# Side-chain changes in a nanobody designed against HlyU

The target was the transcriptional activator HlyU from Polymorphum gilvum.

Target sequence: MGKIFGSLFKGDTKGDREPETVEVEYNGYRIVAAPRQANGQWQVAGRIVLETEGTLRQHEFVRADHLSSREDAADFTVRKAKLMIDQQGERIFG

Starting nanobody (both chains numbered sequentially): QVQLQESGGGLVQPGGSLRLSCAASGSIRFVLLEGWYRQTPGNQRELVATISFTGRITYADSLKGRFTISRENAENTVYLQMNSLKPEDTAIYYCKYYVLYRGGRTNEYWGQGTQVTVSS

This is the structural model for those sequences.
């Protein structure tokens, strides 16, 4: 109680404690792995970003896959994003 | 939260030069895109120049060769060197930062604008 209480008074908001993302550059794309916590597991989720002629294009994806650790879910997310890039390239963005 | 501060605008004669700067402060995890846009009254904001996270630079075709965008990564500052200025370059110049937040979200931030006036 006291430790949590003190933390709340020091910080601005709970949002400042959001988990860090895993970010990887791949073939000119930036992959952002941001797994989502659900019932003690971590759902595979991320974002793929590309710049073309001064315009940012972004694709957010969420998969059905859940893993027990955030690190494993992030690694899986990066792997799936690389496959999407390899298979679809810019067609990812529609 | 991110705050942008433009500076360097003002009044200049045709053929003159100005250097604009835009400093970003606040909680920035990663900059995806930095850029300059301009707007005249009654018109839409138009692209001037951008630098992406890969270092790729894009200029509006009509401004290529006269304007140069650059950045200082350690200070989150982007610059626009404007040479050979013409009366049609008169506009409010806005900087833009497109940033990555914690949690994997992105957001776009605009400066409040700096006036550039080129008059004979």
């Amino acid at each position: 109680m006291g430790k949590i209480f003190g933390s709340l008074f020091k910080g601005d908001t709970k949002g400042d404690r959001e988990p860090e993302t895993v970010e990887v550059e791949y073939n000119g794309y930036r992959i952002v792995a941001a797994p989502r916590q659900a019932n003690g597991q971590w759902q595979v989720a991320g974002r793929i970003v590309l710049e073309t002629e001064g315009t940012l294009r972004q694709h957010e994806f969420v998969r059905a896959d859940h893993l027990s650790s955030r690190e494993d879910a992030a690694d899986f997310t990066v792997r799936k994003a690389k496959l999407m890039i390899d298979q679809q390239g810019e067609r990812i963005f529609g | 939260q991110v705050q942008l501060q433009e500076s360097g605008g003002g009044l200049v004669q045709p053929g003159g030069s100005l250097r604009l700067s835009c400093a970003a402060s606040g909680s920035i995890r990663f900059v995806l895109l930095e850029g300059w846009y301009r707007q005249t009254p009654g018109n839409q904001r138009e692209l001037v120049a951008t630098i992406s996270f890969t270092g790729r630079i894009t200029y509006a075709d009509s401004l290529k060769g006269r304007f140069t965008i650059s950045r200082e990564n350690a200070e989150n500052t982007v610059y626009l060197q404007m040479n050979s200025l013409k009366p049609e370059d008169t506009a409010i110049y806005y900087c833009k930062y497109y940033v990555l937040y914690r949690g994997g979200r992105t957001n776009e931030y605009w400066g409040q604008g700096t006036q550039v006036t080129v008059s004979s």

All structures and effects on binding were computed by prediction rather than measured.

1. If tested, F53I/T106Y should come out far behind the starting design. Phe53 in CDR2 had rested against target Tyr29, Arg30, Val49 and Leu56, while Thr106 in CDR3 had contacted target Arg47 and hydrogen-bonded to Gln58. The candidate had no reliable bound structure. Losing the broad ring or crowding the threonine's site could each be responsible.

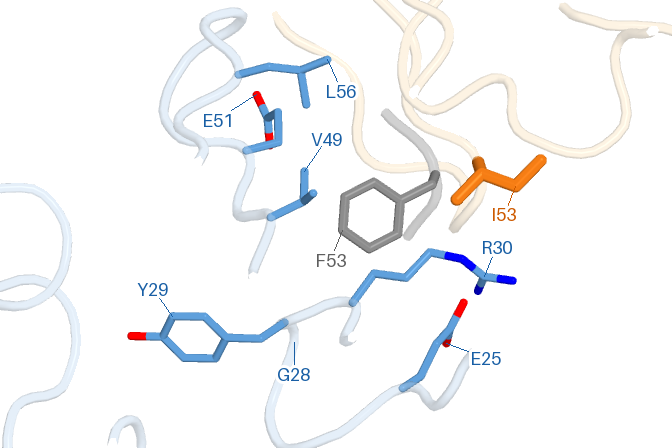
F53I overlaid on the earlier pose near target Tyr29, Arg30, Val49 and Leu56, with the old side chain gray, the new one orange and target residues blue. Throughout, dashed lines are the polar contacts of just the one model drawn; a bond that most other predictions lack is treated as absent in the text.

2. On this prediction, L33I would make binding much weaker. Leu33 in CDR1 had lain against target Leu56, and with isoleucine the binder could not be placed with confidence. The two residues are equally large and similarly hydrophobic, which suggested that shape mattered here.

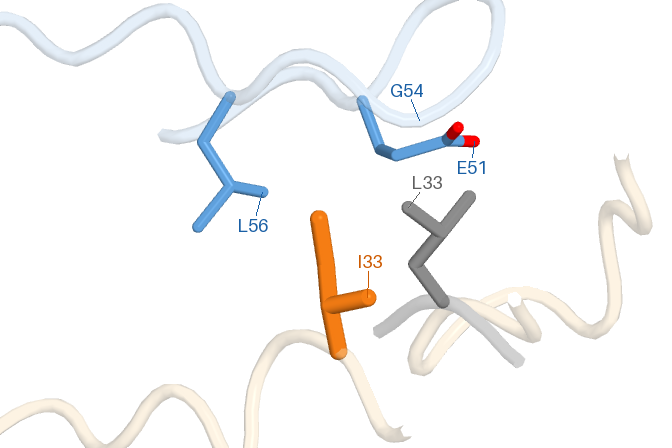
L33I beside target Glu51, Gly54 and Leu56.

3. The interface after T50I/Y98W was plausibly far less stable. Thr50 in CDR2 had sat against target Gly54, and Tyr98 in CDR3 had touched target Leu56 and hydrogen-bonded to Gln58. No dependable pose emerged. Both changes added bulk and removed a hydroxyl, but their effects could not be separated.

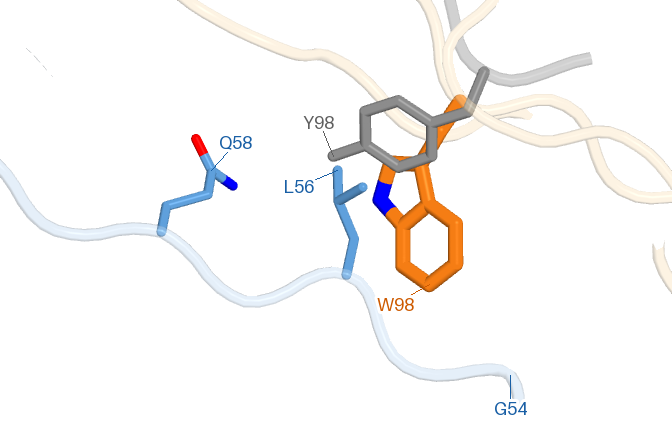
Y98W beside target Gly54, Leu56 and Gln58.

4. F30E/R102V should fall far behind the working design, still the starting sequence. Phe30 in CDR1 had leaned on target Arg30, and Arg102 in CDR3 had made a salt bridge and a backbone hydrogen bond with target Asp16. The binder's placement became uncertain. Together the changes made it more negative, perhaps a poor match for nearby acidic target residues.

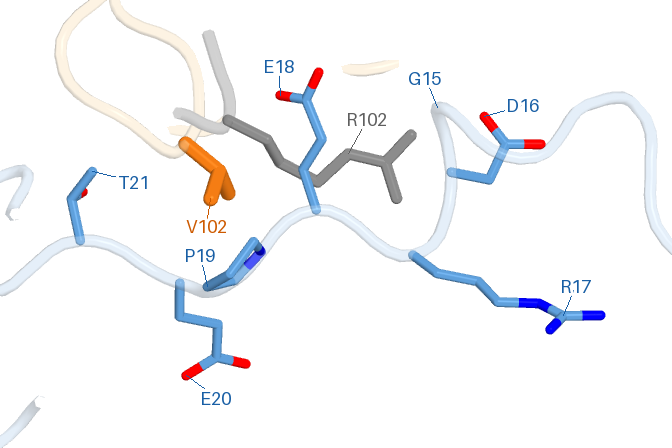
R102V overlaid on the earlier pose near target Asp16, Arg17 and Glu18.

5. R102T alone was predicted to weaken binding greatly, and it left no trustworthy pose. Threonine is too short and lacks the charge to reproduce arginine's bonds to target Asp16, so this design probably depended on the long, basic side chain.

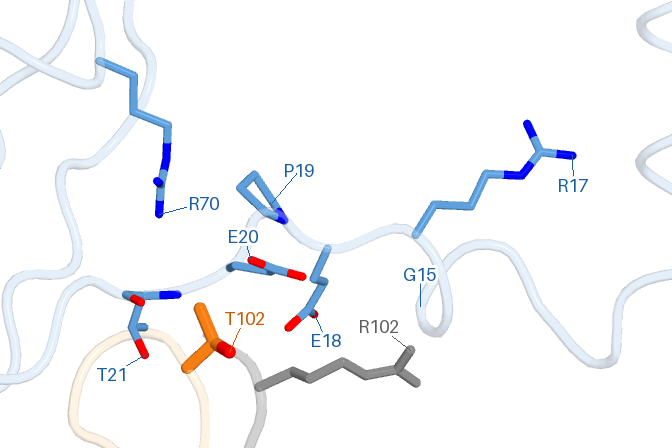
R102T overlaid on the earlier pose near target Arg17, Glu18 and Pro19.

6. R56K/R105P gave a plausibly much less stable interface. Arg56 in CDR2 had only grazed target Glu51, Thr52 and Glu53, and Arg105 in CDR3 had brushed target Arg47. Such faint contacts did not explain why the pose became unresolved, although proline may have distorted CDR3.

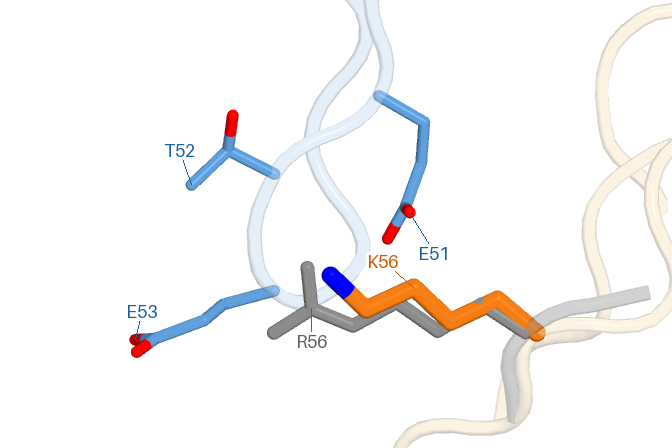
R56K overlaid on the earlier pose near target Glu51, Thr52 and Glu53.

7. In a test, S52T should finish far behind the working design. Ser52 in CDR2 had fitted against target Glu51, whereas the threonine candidate found no convincing position. Threonine keeps the hydroxyl and adds only a methyl group, implying very little spare room.

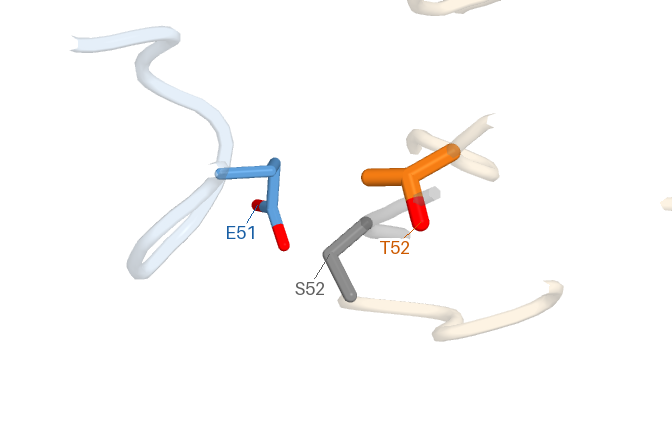
S52T beside target Glu51.

8. By this prediction, R29L/L32R would make binding far weaker. In CDR1, Arg29 had made marginal contact with target Glu20, and Leu32 had rested on target Leu56. The complex could not be modelled reliably. Placing a charge against that leucine was a possible cause, as was removing one near the glutamate.

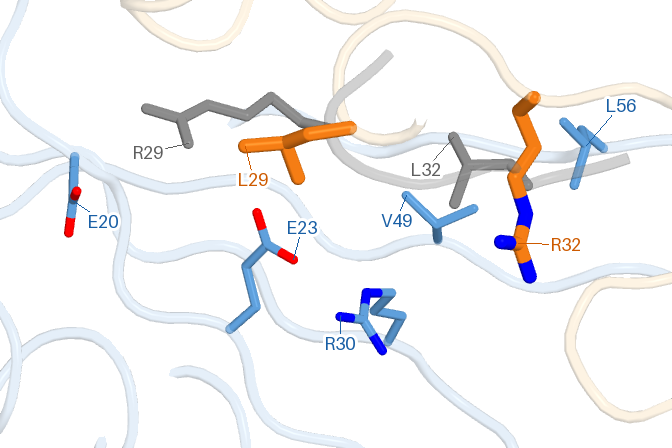
R29L/L32R overlaid on the earlier pose near target Glu20, Glu23 and Leu56.

9. The interface after F30S was plausibly more stable, and this candidate became the working design. The binder gave up the phenylalanine's contact with target Arg30, and Ser30 instead hydrogen-bonded to target Glu23. A small hydroxyl donor apparently suited this charged patch better than a large nonpolar ring.

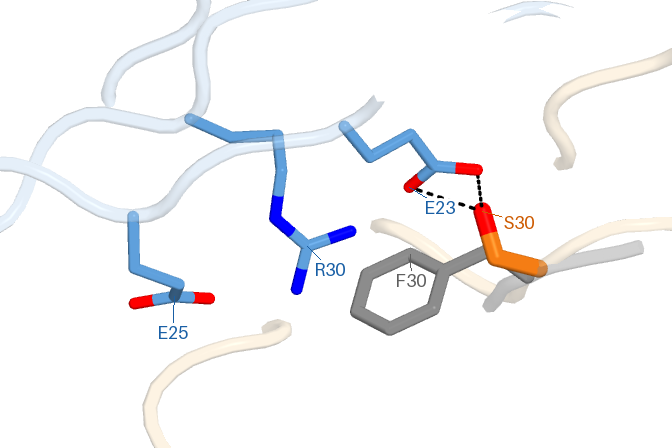
F30S beside target Glu23, Glu25 and Arg30.

10. If tested, S30H should trail the new working design by a wide margin. His30 still touched target Glu23 but lacked serine's hydrogen bond, and binder Arg29 lost its hydrogen bond to the backbone of target Thr21. The larger ring may have displaced this part of CDR1, so Ser30 was retained.

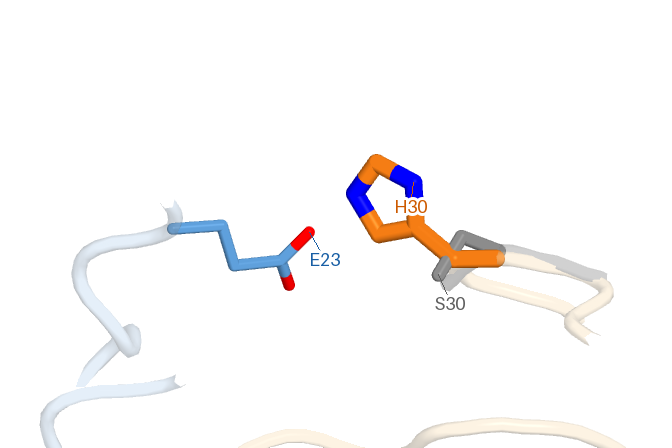
S30H beside target Glu23, with the old binder overlaid on the new pose.

11. L33F was expected to make binding much weaker. Where Leu33 had met target Leu56, the aromatic replacement yielded no credible pose. Taken with L33I, this suggested a site fitted to leucine, tolerating neither earlier branching nor extra bulk.

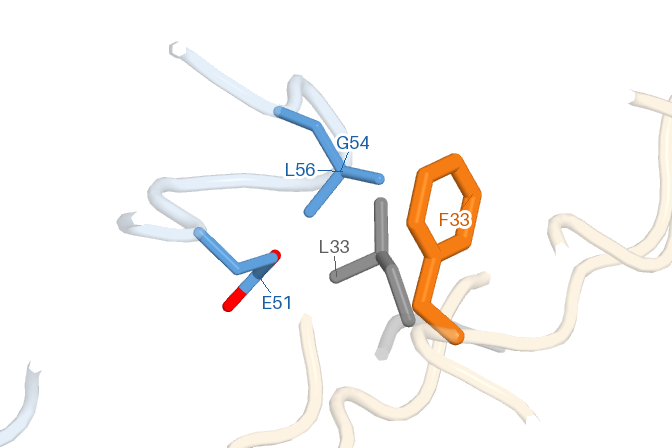
L33F beside target Glu51, Gly54 and Leu56.

12. With R105P on its own, the interface was plausibly far less stable. Arg105 had only skimmed target Arg47, and proline made no consistent contact. Binder Ser30 gained a hydrogen bond to target Arg30, but binder Arg29 lost a salt bridge to Glu23, Thr58 left Gly54, and Thr106 lost its packing against Arg47. Losses across the interface suggested that proline had altered CDR3 and shifted the binder.

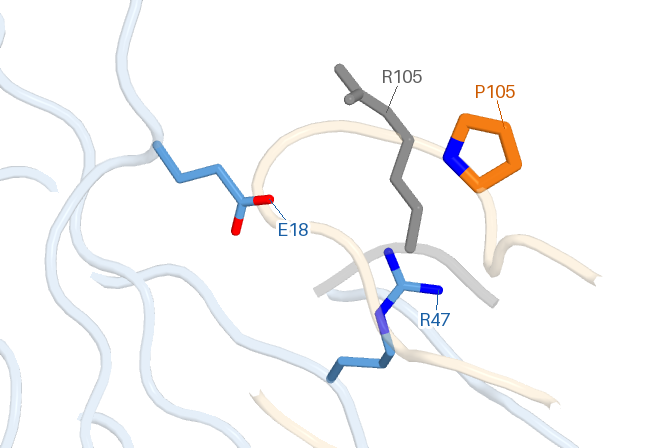
R105P beside target Glu18 and Arg47.

13. S30Y/G104Q should come out well behind the working design, a large predicted loss. Ser30 had hydrogen-bonded to target Glu23, and the backbone of Gly104 in CDR3 to target Arg47. The binder adopted a different pose, with Tyr30 against target Phe76 and Gln104 hydrogen-bonded to target Ser68. Either enlargement could have disfavored the original fit.

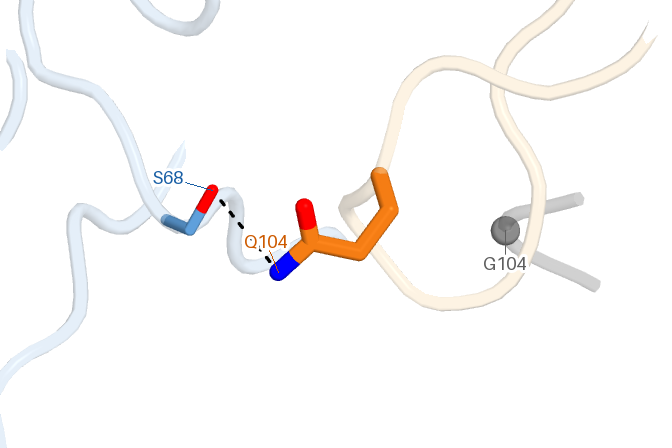
G104Q beside target Ser68, with the old binder overlaid on the new pose.

14. On this prediction, S52A would make binding stronger, and it was carried forward alongside F30S. Ala52 lay against target Glu51 just as serine had, so the contacts alone did not explain the gain. Serine had formed no hydrogen bond to the target, and removing its hydroxyl may have eased a tight fit.

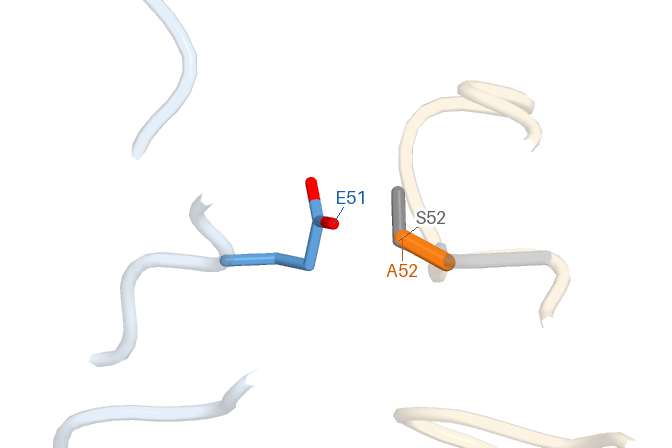
S52A beside target Glu51.

15. The interface after A52M was plausibly much less stable, and Ala52 stayed. Alanine had nestled against target Glu51, but methionine gave no well-defined pose. As with threonine, the side chain was probably too large for the space.

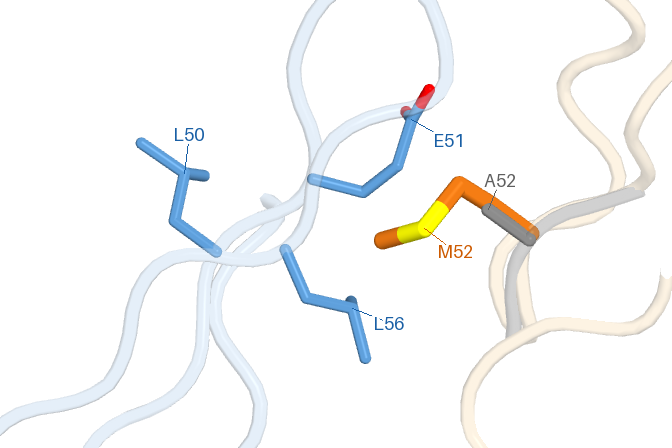
A52M overlaid on the earlier pose near target Leu50, Glu51 and Leu56.

16. If tested, Y98H/Y101L should come out ahead of the working design, and both CDR3 changes were kept. His98 preserved tyrosine's contact with target Leu56 and its hydrogen bond to Gln58. Tyr101 had just reached target Thr21, whereas Leu101 made no lasting contact. Binder framework residue Leu47 newly met target Gly54. Smaller side chains may have let the binder settle closer, but neither change could be credited alone.

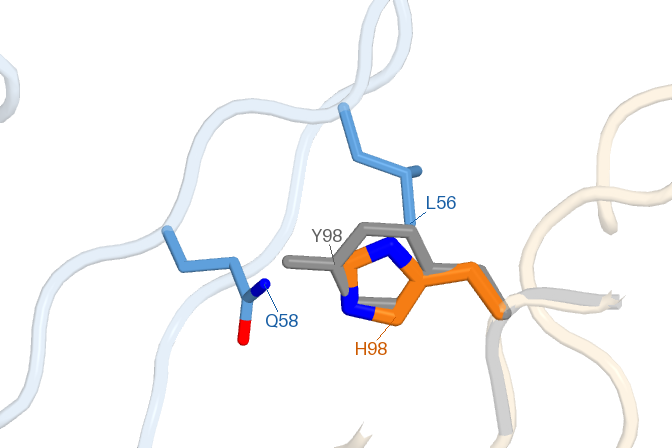
Y98H beside target Leu56 and Gln58.

The best design overall carried F30S/S52A/Y98H/Y101L. It had a confidently modelled interface and was predicted to bind far better than the starting nanobody.

Final sequence: QVQLQESGGGLVQPGGSLRLSCAASGSIRSVLLEGWYRQTPGNQRELVATIAFTGRITYADSLKGRFTISRENAENTVYLQMNSLKPEDTAIYYCKYHVLLRGGRTNEYWGQGTQVTVSS

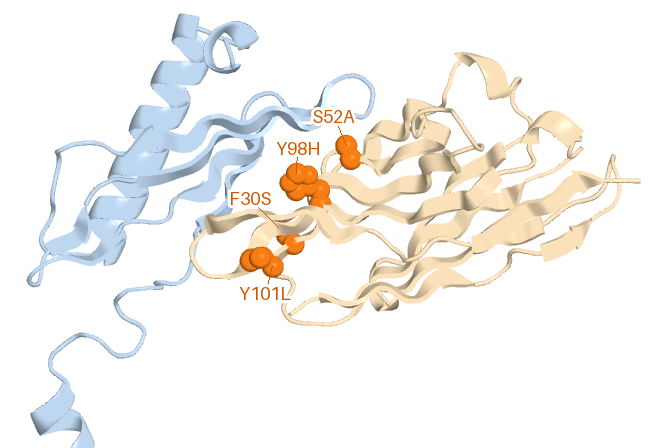
The final complex, with the target pale blue, the binder pale orange and the side chains that differ from the start as orange spheres.

The predictions favored a close hydrophobic fit around target Leu56, supplied by binder Leu32, Leu33, Phe53 and His98. Phe53 also spanned target Glu25, Tyr29, Arg30, Val49 and Leu50, while Leu100 covered Glu23 and Val32. Binder Leu47, Thr50 and Thr58 enclosed target Gly54.

Around this core, the modelled interface favored hydrogen-bond donors and positive charges. Binder Ser30 bonded to target Glu23, Arg29 to Thr21, His98 and Thr106 to Gln58, and the Gly104 backbone to Arg47. Binder Arg56 and Arg105 formed salt bridges with target Glu51 and Glu18, respectively. Arg102 was not among the final contacts, but its earlier replacement argued for keeping it.

Of the residues tried, the predictions preferred a small hydroxyl side chain at binder position 30, leucine at 33 and alanine at 52. They disfavored rings at 30, isoleucine or phenylalanine at 33, larger side chains at 52, threonine at 102 and proline at 105.